Residue replacements in a nanobody against a Trichoplax Roadblock/LAMTOR2 protein

The target is a Roadblock/LAMTOR2 domain-containing protein from Trichoplax, possibly a single domain of it: MNDYDNEVSSPCMLKTKVLHEILNEAHSSDIVGIVLMTLEGSLVAYTNRNTDEDSTSSAAIASNIWSSYVHLGQMVLYSDDLDMIMIDGKDGQVVISNAANMLLCIFAKPSAAMGLIKAKAQILCRHLDKPLRSLKQQG

The binder starts as this nanobody, numbered sequentially along its chain: QVQLVESGGGLVQVGGSLRLSCVVSGSLFSLHDVGWYRQAPGKRREMVADINILGTTNYAGSVKGRFTISRDNAKKTSYLQMNNVKPEDTGVYYCRLDSLPDYWGQGTQVTVSS

Predicted starting complex, target first:
């Protein structure tokens, strides 16, 4: 099967039960939701605790935030190596991280310890690396 | 399918030591906090110790200073080192994986005798 033509016409069709299962396993009482998306903001996977509409909106917003910070880093810090964005708000916490050139977004309760959410994001990114690389090689 | 298997229980004399193990399979162990609980006959299951994904530990007051919880993510295993055991420590010891849903082992019996 040649995915070359399909990649041009449908770049966000990386769908797998495995990715959803990994995200759902990472859930705990402190996590509201987990969303995986392309750098362009296209939804790839999300946990059972998310709706399609919420996940699509989250993907678009997170990618825009990420893109803005990458642009700022290149312009101001002369750096291309954005690793993670962490937002600590009164109503919750958001962590956006690079996972094999995709974006992983974790939404957490305001009571969650930011250090633990950061650690979970890093561990989850490591678990996602192989599945994401394998899917890109097959397609 | 997630499975937790406790081992290392048995008979131990008052003041003695025992090391329990909990081996986890079918999960991404490193993503979850682990807890140890115990239950004496006719009593409620009670927390003994827990350890989070960063290695930070918490203990019930009745075991603090005597028990030590640890984890080995490479082996997907949590340990409970029980030192200076007392008759009150008798019961079935369970490990718990803090996920959604949470998972429990079937337990291992610890009996402290004089």

All structures and binding outcomes here are computed predictions, and none has been measured.

The first variant has tryptophan in place of Phe29, a CDR1 residue with no steady target contact, and phenylalanine in place of Leu100, a CDR3 residue resting on target Ser28 and Arg49. The pair likely makes a tighter binder than the starting design, and becomes the reference for further changes. Trp29 also lacks steady contact, while Phe100 adds packing and a backbone hydrogen bond with target His27. Binder Asp98 gains a hydrogen bond to target Ser29. Better contact along this target loop may help, though neither replacement is tested alone.

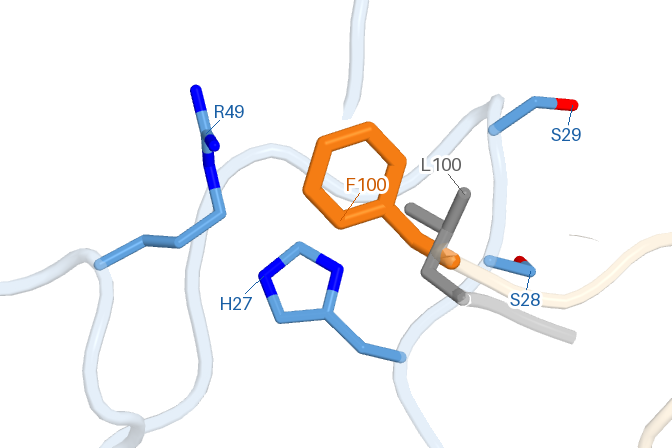
Phenylalanine in place of Leu100, with the old side chain gray, the new one orange, and target His27, Ser28, Ser29 and Arg49 blue. The close-ups each come from a single predicted structure, whose polar contacts are dashed; the discussion ignores those that don't recur across predictions.

Next, aspartate takes the place of CDR1 His32, which hydrogen-bonds to the backbone of target Glu25 and touches target Ala26. Following this replacement, the nanobody is predicted to bind more strongly, and the variant becomes the reference. Asp32 lies against Glu25, a pairing of like charges that cannot readily explain the gain. The benefit may be indirect, since the backbone of binder Trp29 now hydrogen-bonds to Glu25 and binder Leu31 regains a contact with target His127.

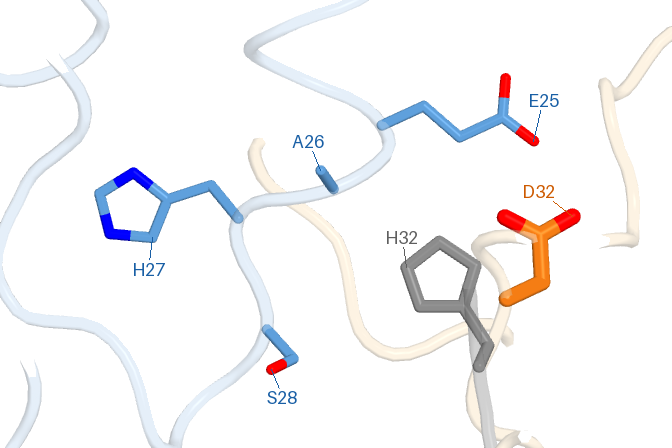
Aspartate in place of His32, with target Glu25, Ala26, His27 and Ser28.

Valine then replaces CDR1 Ser30, which hydrogen-bonds to target His127, and aspartate replaces CDR3 Ser99, which touches target Glu25. The calculations indicate that the pair strongly disfavors complex formation, and the reference stands. No reliable binding arrangement emerges. Valine has no hydroxyl to offer the histidine, and aspartate could repel the glutamate, so either may be responsible.

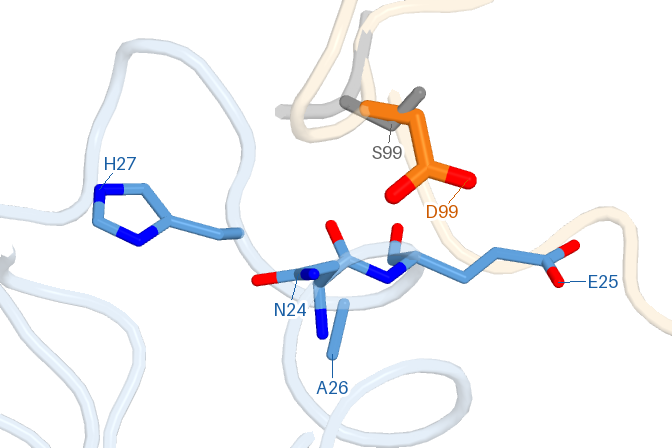
Aspartate in place of Ser99, overlaid on the reference pose, with target Asn24, Glu25, Ala26 and His27.

Another variant has threonine in place of Ser99, beside target Glu25, and leucine in place of Phe100, which packs against target His27 and makes backbone hydrogen bonds with it and target Asn24. Its predicted association is favored over the reference, which it replaces. Thr99 still touches Glu25, and Leu100 keeps the backbone bond to Asn24 while packing against Asn24 and His27. Binder Trp29 loses its bond to Glu25. Threonine and leucine may fit better together, but their contributions cannot be separated.

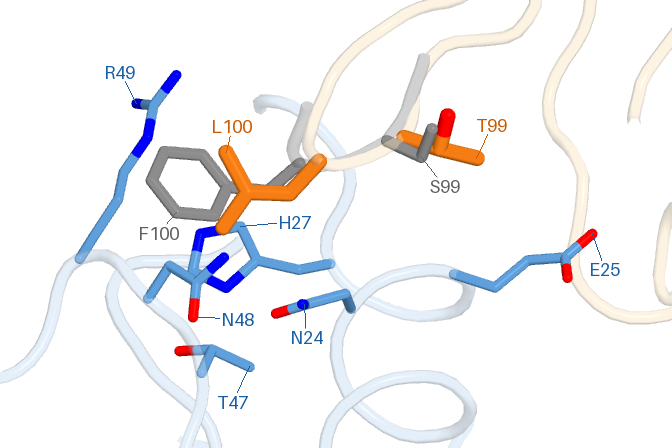
Threonine in place of Ser99 and leucine in place of Phe100, with target Asn24, Glu25, His27 and Arg49.

Serine now replaces CDR1 Asp33, which forms a salt bridge with target Lys120 and lies near target Asp30, while phenylalanine replaces Leu100 beside target Asn24 and His27. The prediction is that binding goes down, and neither replacement is kept. Ser33 makes no steady contact, while Phe100 forms backbone bonds with Asn24 and His27 and packs against target His27 and Asn48. The lost salt bridge is a plausible cause, although the ring may contribute.

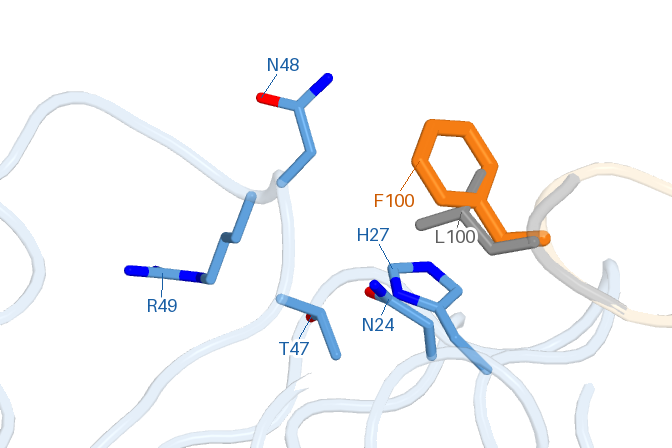
Phenylalanine in place of Leu100, with target Asn24, His27, Asn48 and Arg49.

Glutamate alone is tried in place of Leu100, which lies against target Asn24 and His27. For this variant, the predicted affinity declines sharply, and leucine stays. The model finds no convincing complex. A carboxylate may be a poor substitute for nonpolar packing here, even with target Arg49 nearby.

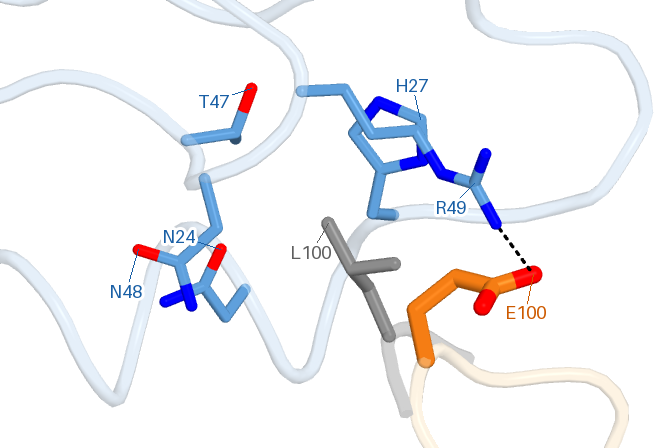
Glutamate in place of Leu100, with target Asn24, His27 and Arg49.

Histidine in place of Thr99, the neighbor of target Glu25, likely makes a looser binder, so the reference is unchanged. His99 touches Glu25 and hydrogen-bonds to its backbone, but binder Asp32 leaves Glu25, and binder Leu31 trades target His127 for Lys120. The larger side chain seems to shift CDR1, perhaps costing more than the new bond supplies.

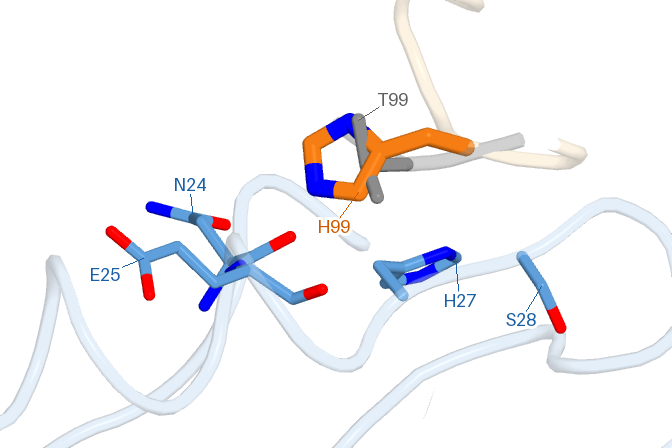
Histidine in place of Thr99, with target Asn24, Glu25, His27 and Ser28.

Tyrosine next replaces CDR1 Ser27, which only grazes target Glu25, and glutamine replaces Leu100 at target Asn24 and His27. Following these replacements, the nanobody is expected to bind much more weakly, and both are dropped. The complex cannot be modelled with confidence. Tyrosine might crowd the edge of the interface, or glutamine might be too polar to stand in for leucine.

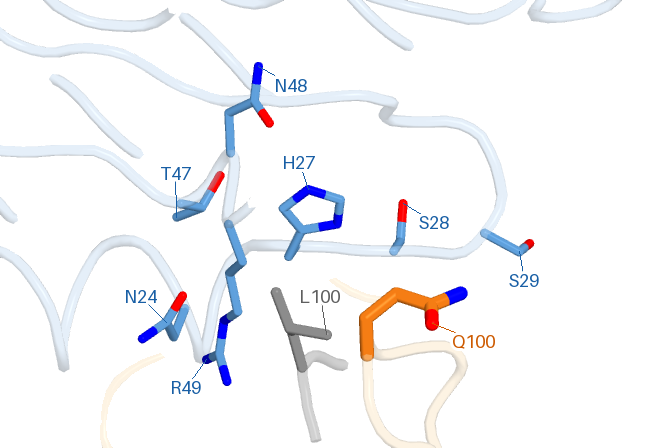
Glutamine in place of Leu100, with target Asn24, His27, Ser28 and Arg49.

Lysine is put in place of CDR1 Leu28, which packs against target Glu25 and His127 and bonds to Glu25 through its backbone. Alongside it, leucine replaces CDR2 Ile53, which sits on target Leu116, Ala119 and Lys120. The calculations indicate that this pair greatly disfavors complex formation, and the reference is retained. With no dependable pose, the cause is uncertain. Lysine brings charge to a packing position, and leucine branches differently from isoleucine, which may matter against a helix.

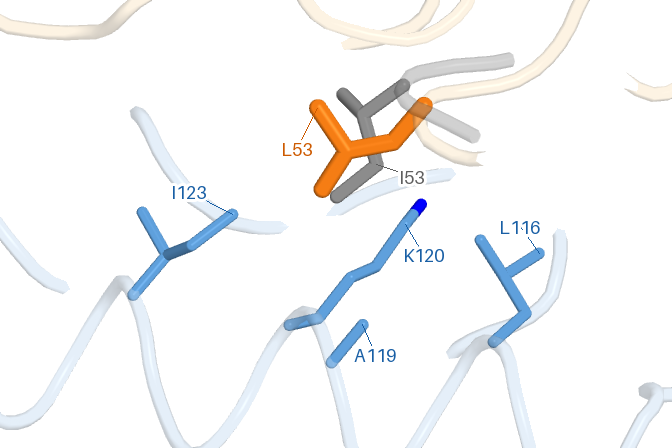
Leucine in place of Ile53, with target Leu116, Ala119, Lys120 and Ile123.

Threonine in place of Ser30, the hydrogen-bond partner of target His127, is combined with glutamate in place of Leu100, next to target Asn24 and His27. The predicted association is disfavored relative to the reference, which stays. Thr30 preserves the bond to His127, while Glu100 keeps the backbone bond to Asn24 and touches target His27 and Arg49. Glutamate can therefore be accommodated, although both variants carrying it fall short. The contacts do not explain why the loss is milder with Thr30.

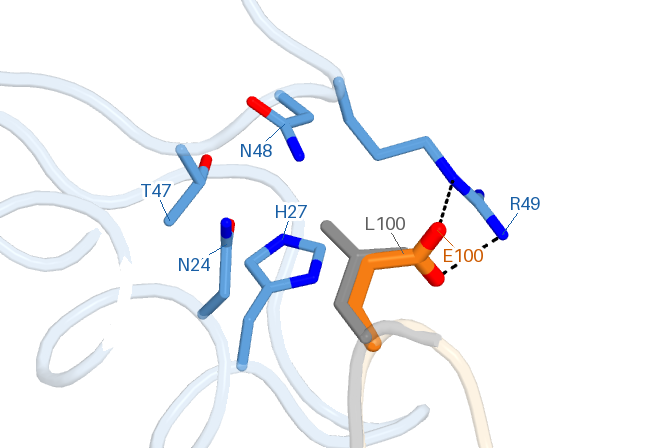
Glutamate in place of Leu100, with target Asn24, His27, Thr47 and Arg49.

Lysine then replaces Asp32 and tyrosine replaces Thr99, both at positions touching target Glu25. Here the computed result is that binding goes down, and the pair is set aside. Lys32 hydrogen-bonds to the Glu25 backbone, and Tyr99 bonds to Glu25 while packing against it and target Asn24. However, binder Leu31 again trades target His127 for Lys120, and binder Ile53 leaves target Ala119. Disturbed packing may outweigh both the new bonds and the relief of charge repulsion.

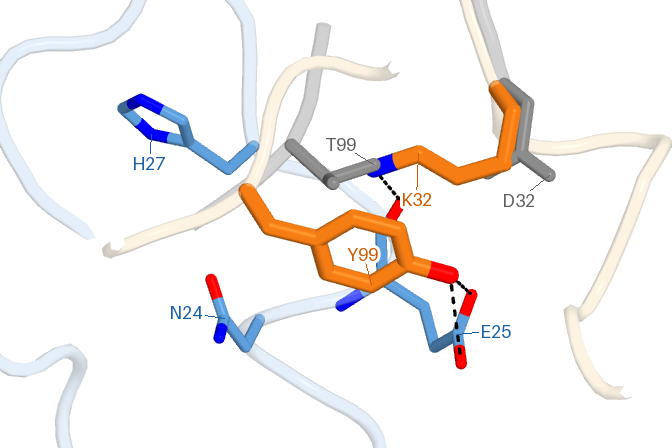
Lysine in place of Asp32 and tyrosine in place of Thr99, with target Asn24, Glu25 and His27.

Histidine in place of Thr99, at target Glu25, is paired with serine in place of Leu100, at target Asn24 and His27. The predicted affinity declines, leaving the reference in place. His99 bonds to the Glu25 backbone, and Ser100 gives up leucine's contacts for a hydrogen bond to target Arg49. Binder Leu28 loses its backbone bond to Glu25, and binder Leu31 loses target Leu124 and His127. Once more, a ring at position 99 accompanies a shift in CDR1 that may explain the result.

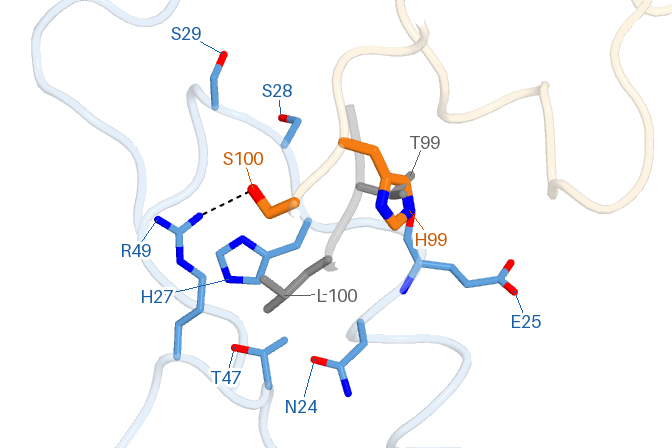
Histidine in place of Thr99 and serine in place of Leu100, with target Asn24, Glu25, His27 and Arg49.

Phenylalanine in place of Thr99, against target Glu25, likely makes a far looser binder and is not adopted. No trustworthy pose is found. Phenylalanine is bulky like histidine and tyrosine but lacks their hydrogen-bonding groups, which may be why it fares worse.

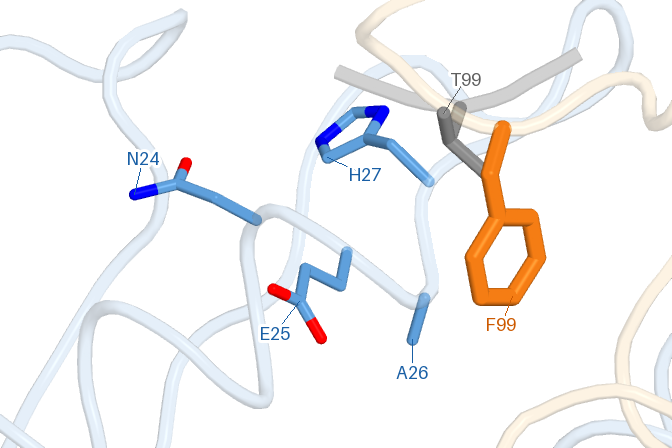
Phenylalanine in place of Thr99, with target Asn24, Glu25, Ala26 and His27.

Lysine is tried in place of CDR1 Leu31, which nestles among target Glu25, Ala26, Ile123, Leu124 and His127. Following this replacement, the nanobody is predicted to bind far more weakly, so leucine is retained. The model cannot place the binder reliably. Burying a charge in this largely hydrophobic pocket is probably costly.

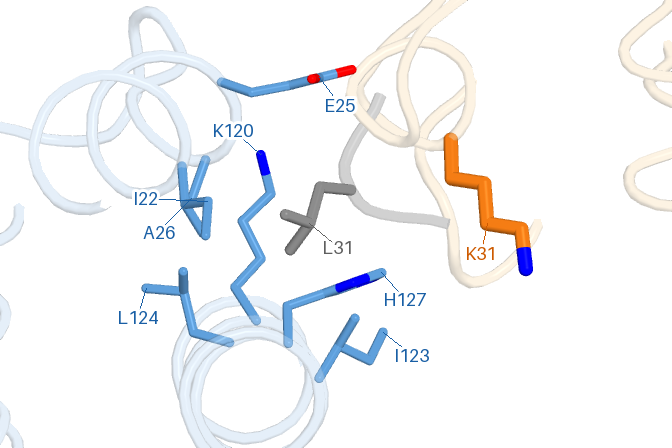
Lysine in place of Leu31, overlaid on the reference pose, with target Glu25, Ala26, Ile123, Leu124 and His127.

In CDR2, tyrosine replaces Ile53 and glutamate replaces Leu54. Both original residues cover target Leu116 and Ala119, and Ile53 also touches target Lys120. The calculations indicate that the pair heavily disfavors complex formation, and it is discarded. No well-defined complex results. Tyrosine may be too large for this patch, and glutamate is poorly suited to its nonpolar surface.

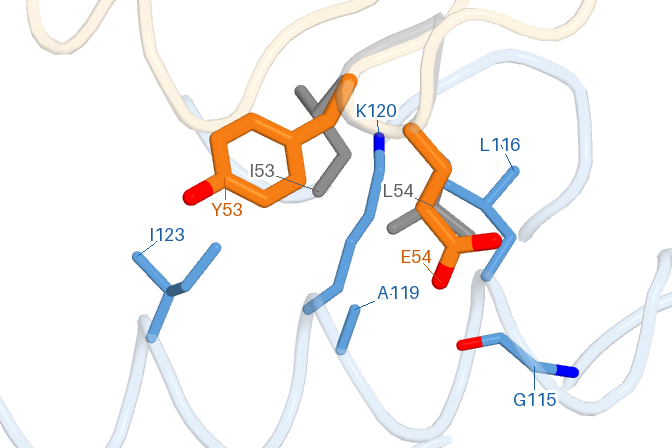
Tyrosine in place of Ile53 and glutamate in place of Leu54, overlaid on the reference pose, with target Leu116, Ala119 and Lys120.

Asparagine replaces Asp33, the salt-bridge partner of target Lys120, and methionine replaces CDR2 Asn52, which touches target Leu116. The predicted association is strongly disfavored relative to the reference, which stands. The binding arrangement is again uncertain. Like serine earlier, asparagine removes the charge that pairs with Lys120, although the longer methionine could also interfere.

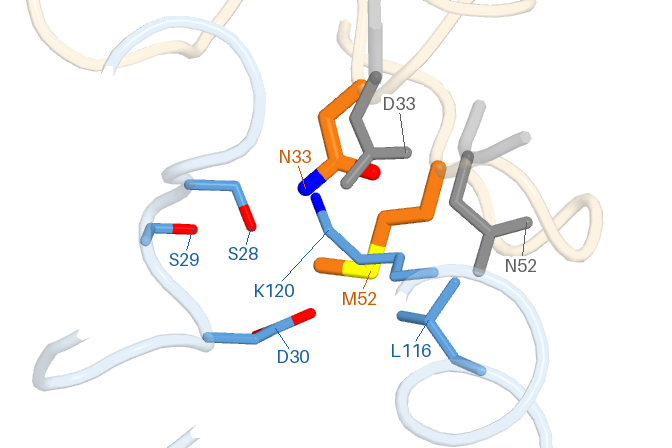
Asparagine in place of Asp33 and methionine in place of Asn52, with target Asp30, Leu116 and Lys120.

The best design overall is the fourth variant, which differs from the start by Trp29, Asp32 and Thr99, with Leu100 restored. Its interface is modelled with confidence, and it is predicted to bind far better than the starting design.

Its sequence is: QVQLVESGGGLVQVGGSLRLSCVVSGSLWSLDDVGWYRQAPGKRREMVADINILGTTNYAGSVKGRFTISRDNAKKTSYLQMNNVKPEDTGVYYCRLDTLPDYWGQGTQVTVSS

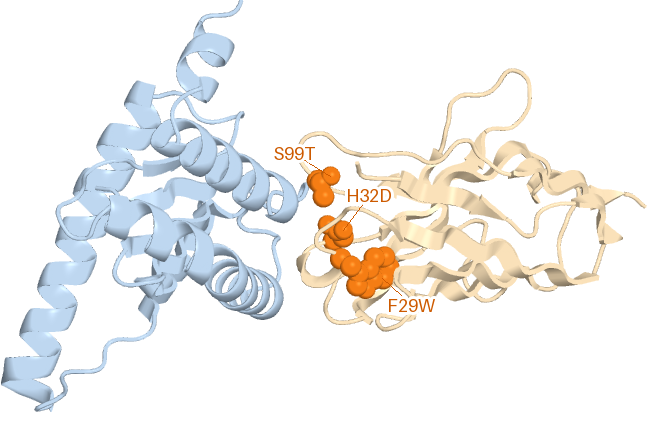
The final complex, with the target pale blue, the binder pale orange, and side chains that differ from the start as orange spheres.

Against this target, the predictions favor aliphatic side chains on the helical surface: binder Leu31 among target Ala26, Ile123, Leu124 and His127, binder Leu28 against target Glu25 and His127, and binder Ile53 and Leu54 over target Leu116 and Ala119. They also favor keeping a hydroxyl at binder position 30 for target His127 and aspartate at 33 for target Lys120. Apart from Leu31, these preferences rest on paired replacements and are less certain. Aspartate is preferred to histidine at binder position 32, despite the nearby target Glu25.

In CDR3, the favored design has Asp98 bonding to target Ser29, compact Thr99 beside target Glu25, and nonpolar Leu100 against target Asn24 and His27. The predictions argue against charge at binder positions 31 and 100, rings at 99, and new hydrogen bonds that come at the expense of Leu31's packing.